The target was SecB, a protein-export chaperone from a Chromatiales bacterium. Its site spanned a strand, neighbouring helices and nearby loops, and the binder was a 122-residue nanobody.

Target sequence: MTDEQFSRKLSIERIVLRDMSFETPMGQDVFAGTWKPDCELNLQLRNVRLAEDLWEVILTATINAKVENGVAFLIEAQQAGVFKVPDLEPESLSRALAIEAPNLIYPFLRESVDNMAARGGFPPVNLQLFDFEARYAAMIEKANRSKPASGGEP

Starting nanobody: QVQLQESGGGLVQPGGSLRLSCSASGSINFFSLLGWYRQALGKQRELVANIVLFYPLNYIDSVKGRFTISRDNAKNMVYLQMNSLKPEDTAVYFCNAAQGGLRRPPEYSEYWGQGTQVTVSS

The predicted pose of the binder on its target:
């Protein structure tokens, strides 16, 4: 995707952190042991129409970092973008909201998460790349499989 | 757990219109796949229409041009506008919502409403 092509579909009005929480249930005890966390990520995507051509897209990450003896930290981050979206056909709008916008927001979400971990004295989480296009394709596939296979009555 | 509630069913004459609504106990903004199904007496439940985000993807042939699926995230609603109703549209209509997780492989949670009766008198 070129910068020109990307700009024609969406304009970024704002990137904002809507909400952030950080908890360290083990306190300082977590630093006495070996740092080998098992991080569980839950990522959710939602959108809100703010005006006719203005959309807010929100990625919420919930990270539960577990070590042998408990939960090292919990992070919840709601990273949002406000986008000016041209008058698009429904499919193009859905792709913009489900693919392009989250891809633009995700680097900021990754930074917010890693920044909060660092403030707690922890190494960065380093969230892996996420394929929003593959996720969208899987939703389309599921929707298409809901149709009767064939041989329906005329 | 998410609970879906349909409304807007009822008795209508052939050629009439109804608008079905479905609300969720949580936010529908988290659901990318929403749909309407129906089950007529003595028949299996069948898809009527579904929508991926704001893109109506599928309609069964018997309702194309007469029914329109839509969603309104601000009102937390998904709708089925049913026009030019026919006796064969008589059924219990169910709202369905599916949410894919971000784990690999993708897991889908799927939720169903209790249904609302639509009766088109002959």
């Amino acid at each position: 995707m070129t910068d020109e092509q990307f700009s024609r579909k969406l304009s970024i009005e704002r990137i904002v952190l809507r909400d952030m929480s950080f908890e360290t249930p083990m306190g300082q005890d977590v630093f006495a042991g070996t740092w080998k966390p098992d991080c569980e990520l839950n990522l959710q995507l939602r959108n809100v129409r703010l005006a006719e051509d203005l959309w807010e897209v929100i990625l919420t990450a919930t990270i539960n970092a577990k070590v042998e003896n408990g939960v090292a930290f919990l992070i919840e981050a709601q990273q949002a973008g406000v986008f000016k979206v041209p008058d698009l056909e429904p499919e193009s709008l859905s792709r913009a909201l489900a693919i392009e916008a989250p891809n633009l927001i995700y680097p900021f979400l990754r930074e917010s998460v890693d920044n909060m971990a660092a403030r707690g004295g922890f190494p960065p989480v380093n969230l892996q790349l996420f394929d929003f296009e593959a996720r969208y394709a899987a939703m389309i596939e599921k929707a298409n499989r809901s149709k009767p296979a064939s041989g329906g009555e005329p | 757990q998410v609970q879906l509630q349909e409304s807007g069913g009822g008795l209508v004459q052939p050629g009439g219109s109804l608008r079905l609504s479905c609300s969720a106990s949580g936010s529908i903004n988290f659901f990318s796949l929403l749909g309407w199904y129906r089950q007529a007496l003595g028949k299996q439940r069948e898809l009527v229409a579904n929508i991926v985000l704001f893109y109506p993807l599928n309609y069964i042939d018997s309702v194309k041009g007469r029914f329109t699926i839509s969603r309104d995230n601000a009102k937390n609603m998904v709708y089925l506008q049913m026009n030019s109703l026919k006796p064969e549209d008589t059924a219990v209509y169910f709202c369905n919502a599916a949410q894919g997780g971000l784990r690999r492989p993708p897991e889908y949670s799927e939720y169903w409403g209790q249904g609302t009766q639509v009766t088109v008198s002959s």

All structures and outcomes here were computed, and binding was never measured. Numbering runs sequentially along each chain rather than following an antibody scheme, and swaps always refer to the binder.

## Candidate 1: L33W

L33W underperformed the starting design in silico by a wide margin. In CDR1, Leu33 had rested against the target's Lys142 and Ala143. Tryptophan yielded no reliable pose, perhaps because its ring was too large to sit against that helix.

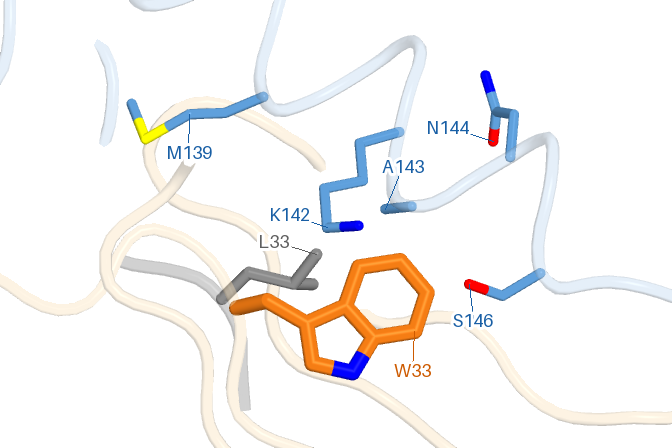
L33W, overlaid on the earlier pose near target Lys142 and Ala143, with the old side chain gray, the new one orange and target residues blue. Here and below, any dashes link polar atoms that lie close in one sampled model; a bond that most other predictions lack is treated as absent in the text.

## Candidate 2: Y108L

With Y108L, the design underperformed heavily in silico. CDR3's Tyr108 had hydrogen-bonded to the backbone of target Ala138 and leaned on Lys142. Leucine lacks both the hydroxyl and the flat ring, which may explain why the complex could no longer be placed with confidence.

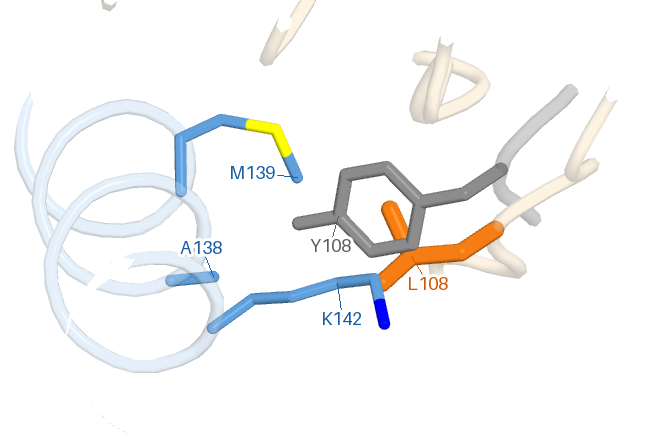
Y108L beside target Ala138, Met139 and Lys142.

## Candidate 3: N58D + E110W

This pair also fell far behind the start in silico. Asn58 in CDR2 had hydrogen-bonded to the target's Ala143 backbone and Asn144, whereas Glu110 in CDR3 only grazed its Lys142. Aspartate cannot donate a side-chain hydrogen bond, but no dependable pose emerged and the swaps' effects could not be separated.

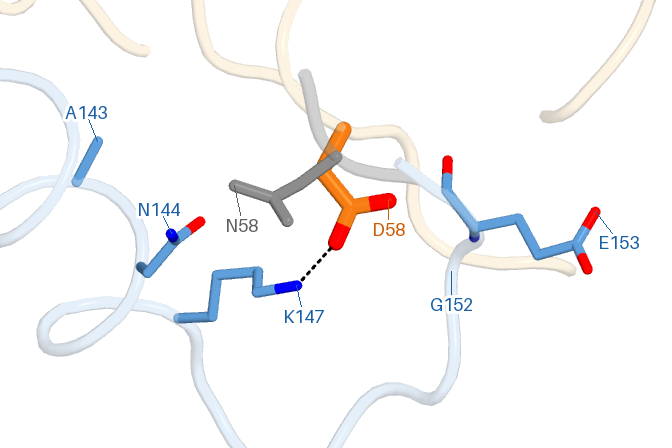
N58D near target Ala143, Asn144 and Lys147.

## Candidate 4: S32R

S32R underperformed sharply in silico, leaving the pose uncertain. The small CDR1 serine had touched target Met139. Arginine may have been too long here, or repelled by the target's nearby Arg135.

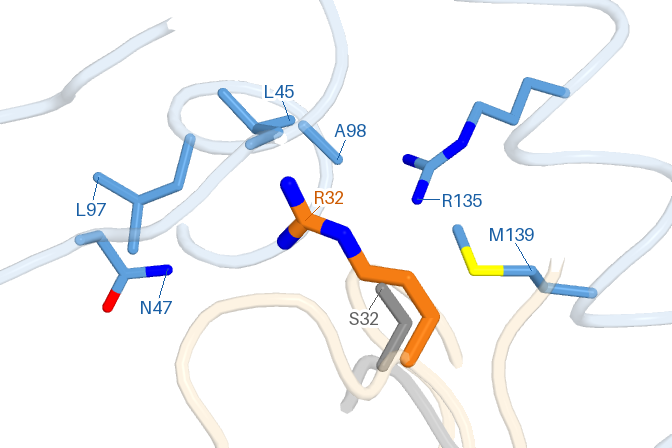
S32R, overlaid on the earlier pose, near target Arg135 and Met139.

## Candidate 5: E110K

Large in silico underperformance followed E110K, again without a trustworthy pose. The binder's Glu110 scarcely reached target Lys142, so lost packing was an unlikely cause. Replacing a negative charge with a positive one near that lysine was a plausible one.

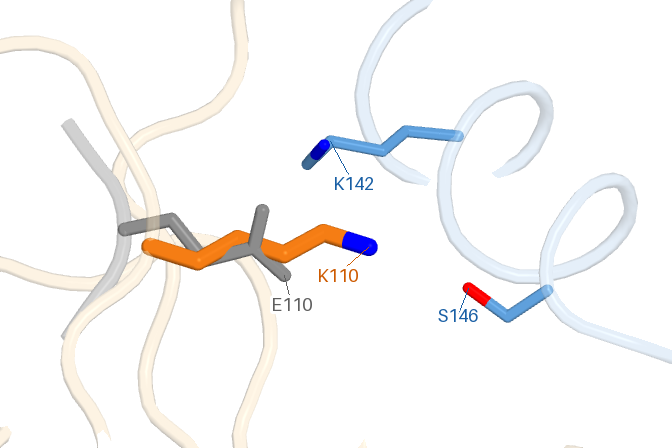
E110K, overlaid on the earlier pose, near target Lys142 and Ser146.

## Candidate 6: L53G + L102G

L53G + L102G greatly outperformed the start in silico and became the running best. CDR2's Leu53 had lain against target Ser94 and Ala98, and CDR3's Leu102 against target Leu43 and Phe130. Gly53 hardly made contact, while Gly102 formed a backbone hydrogen bond to target Arg135.

CDR1 also rearranged: its Asn29 and Phe30 gained hydrogen bonds to the backbone of target Leu45, though binder Val52 lost its bond to target Ser94. Removing bulk may have let the loops settle against the target's strand, but neither glycine was tested alone.

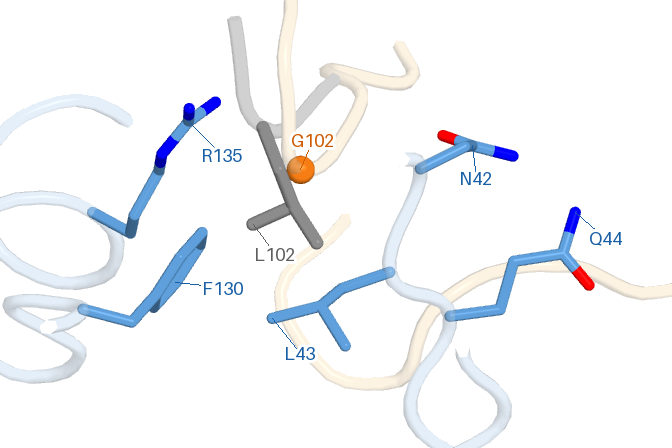
L102G near target Leu43, Phe130 and Arg135.

## Candidate 7: F30N + N58G

Against the new running best, F30N + N58G underperformed severely in silico and gave no convincing pose. Binder Phe30 had nestled among target Leu45, Asn47, Ser94, Leu97 and Ala98, a largely nonpolar patch ill suited to a small amide. Glycine also removed the side chain with which binder Asn58 made its hydrogen bonds. Either loss could have been responsible.

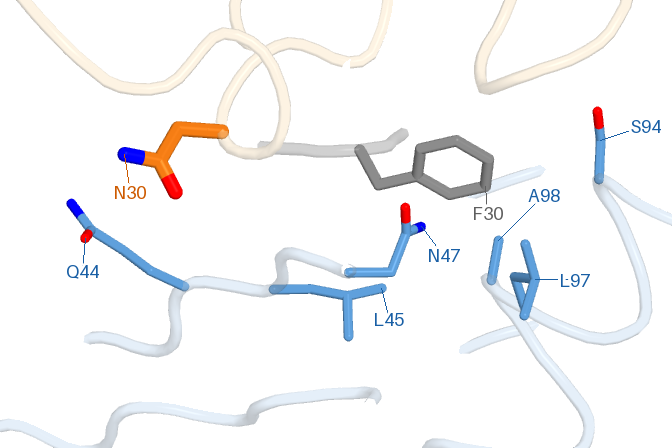
F30N, overlaid on the earlier pose, among target Leu45, Asn47, Leu97 and Ala98.

## Candidate 8: L57I + R103K

L57I + R103K underperformed by a large margin in silico, with no reliable placement. CDR2's Leu57 had contacted target Ile140 and Ala143, while CDR3's Arg103 only brushed target Leu41 and Arg135. Both swaps were conservative, and the contacts did not explain the drop.

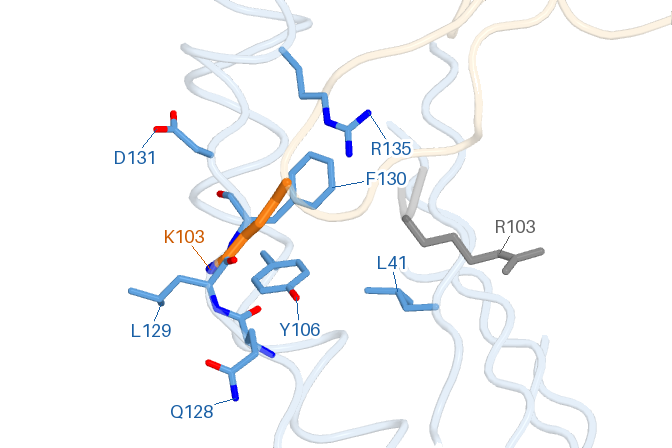
R103K, overlaid on the earlier pose, near target Leu41 and Arg135.

## Candidate 9: A98E

A98E outperformed the running best in silico and was carried forward with the two glycines. The CDR3 alanine had simply touched target Lys142. Glutamate kept that contact, added a salt bridge to the lysine and reached target Met139. Charge pairing probably drove the gain, even though binder Arg104 now sat close to the like-charged target Arg135.

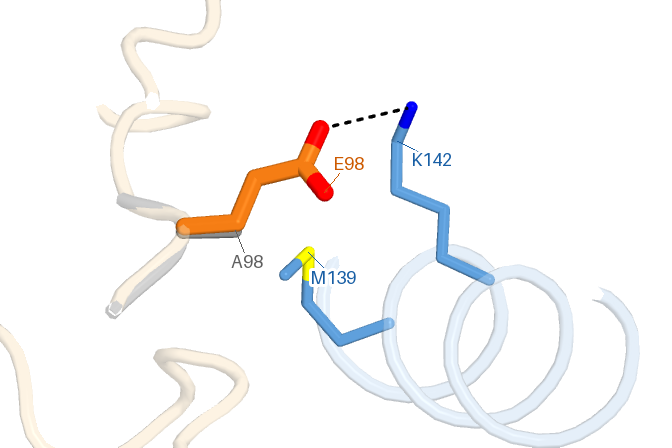
A98E beside target Met139 and Lys142.

## Candidate 10: F30W + R104Y

In silico, F30W + R104Y underperformed the updated running best substantially. Binder Trp30 kept most of phenylalanine's contacts but lost target Ser94. In CDR3, Tyr104 removed the charge repulsion, yet gave up arginine's hydrogen bond to the target Leu129 backbone and found no stable partner. Binder Tyr55 also lost its bond to target Glu91, so the cost may have been spread across the interface.

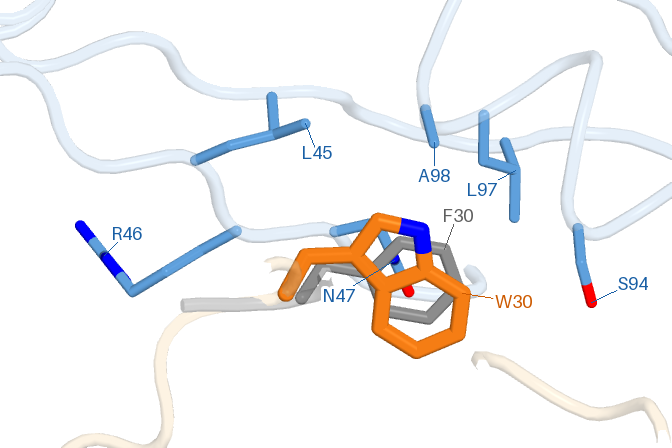
F30W among target Leu45, Asn47, Ser94 and Leu97.

## Candidate 11: S32E + G53Y

S32E + G53Y underperformed in silico, though less drastically. Both binder positions had made little contact before. Now Glu32 formed a salt bridge with target Arg135, and Tyr53 lay across target Ser94, Leu97, Ala98 and Met139. However, CDR1 lost its hydrogen bonds to the target Leu45 backbone. Those were also absent with leucine at 53, suggesting that bulk there competed with binder Phe30 for space.

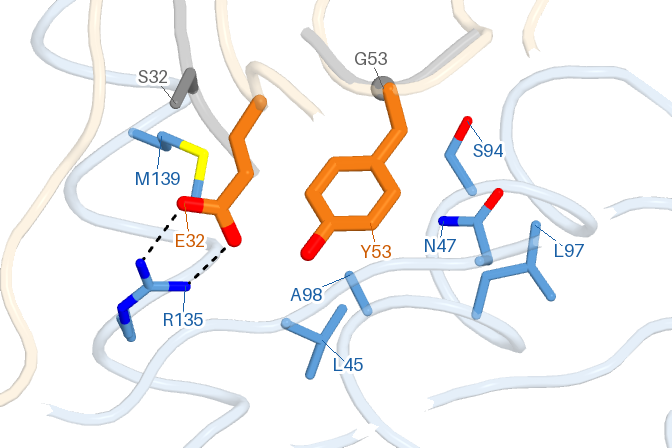
G53Y and S32E near target Ser94, Leu97, Arg135 and Met139.

## Candidate 12: V52F

V52F underperformed strongly in silico. The CDR2 phenylalanine touched the same target residues as valine: Tyr136, Met139 and Ile140. Despite new polar contacts in CDR3, binder Phe54 lost target Leu97, and binder Tyr55 lost its hydrogen bonds to target Glu91 and Ser94. The larger ring probably displaced the loop.

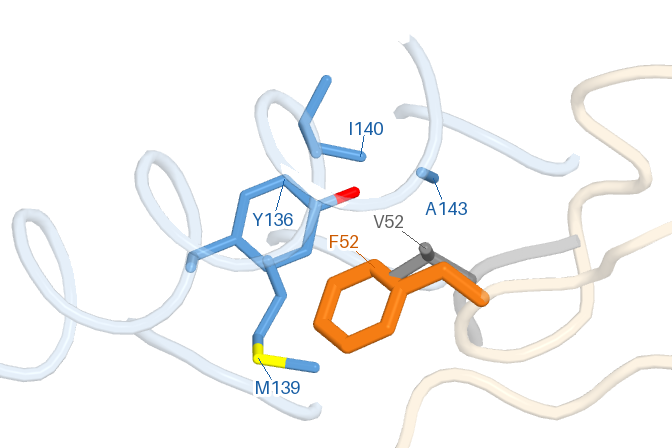
V52F against target Tyr136, Met139 and Ile140.

## Candidate 13: N58D + G101F

The result for N58D + G101F was steep underperformance in silico. Binder Asp58 gained a salt bridge to target Lys147 but surrendered the hydrogen bonds to Ala143 and Asn144, and binder Asn50 also let go of Ala143. In CDR3, Phe101 replaced glycine's backbone bond to target Arg135 with packing. The new contacts apparently could not offset those lost.

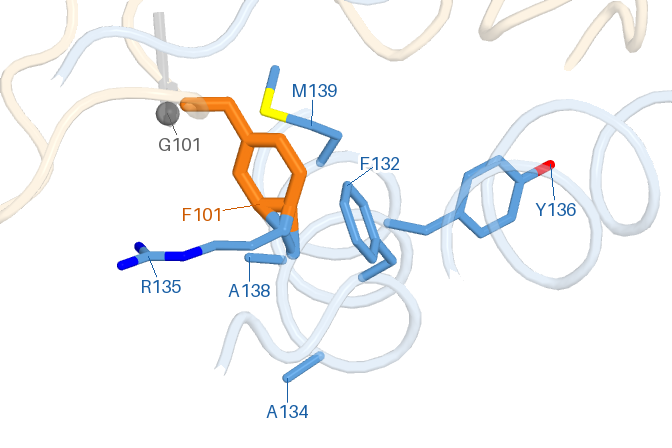
G101F near target Phe132, Arg135 and Tyr136.

## Candidate 14: F30H + Y55I

F30H + Y55I trailed the running best by a long way in silico. Binder His30 kept the backbone pairing with target Leu45 and hydrogen-bonded to Asn47, but lost Ser94 and Leu97. In CDR2, Ile55 touched target Pro90, Glu91 and Ser94 without tyrosine's hydrogen bonds to the latter two. Each swap plausibly loosened the fit to that helix.

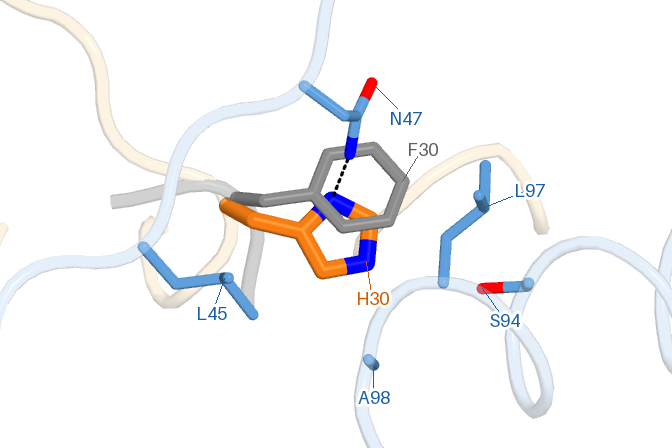
F30H near target Leu45, Asn47 and Leu97.

## Candidate 15: F54I + G102W

F54I + G102W markedly underperformed in silico. CDR2's Phe54 had reached target Trp55, Leu93 and Leu97, whereas the shorter isoleucine retained only Leu93 of these and lost the backbone bond to Ser94. Binder Gly102, by now paired with the target Leu43 backbone, lost that bond as tryptophan. Like the original leucine, the ring lay on target Leu43 and Phe130, perhaps holding CDR3 off the strand.

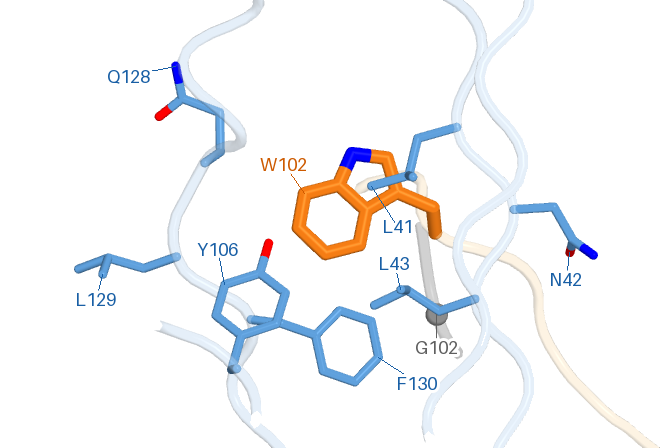
G102W near target Leu43 and Phe130, with the old binder overlaid on the new pose.

## The resulting design

Candidate 9, carrying L53G + A98E + L102G, was best overall and far outperformed the start in silico, with a confidently predicted interface.

Final nanobody: QVQLQESGGGLVQPGGSLRLSCSASGSINFFSLLGWYRQALGKQRELVANIVGFYPLNYIDSVKGRFTISRDNAKNMVYLQMNSLKPEDTAVYFCNAEQGGGRRPPEYSEYWGQGTQVTVSS

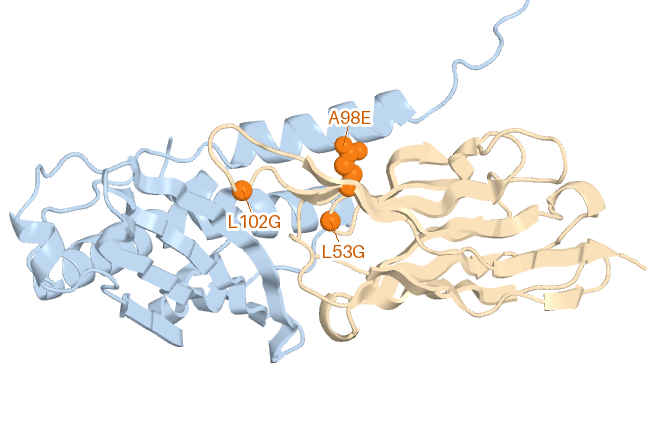
The final complex, with the target pale blue, the binder pale orange and the changed side chains as orange spheres.

The predictions favored backbone pairing with the target's strand at Leu43 and Leu45, with glycines at binder positions 53 and 102 apparently leaving room for it. Along the helix carrying target Lys142, they favored the binder's Glu98 for a salt bridge, Tyr108 for packing, and modestly sized Leu33 and Val52.

The best model also relied on the binder's aromatic Phe30 and Phe54 around target Leu97, with its Tyr55 and Asn58 supplying hydrogen bonds, although these were only changed in pairs. The predictions argued against extra bulk at binder positions 33 and 52, positive charge at 32 or 110, and new side-chain contacts gained at the expense of existing hydrogen bonds.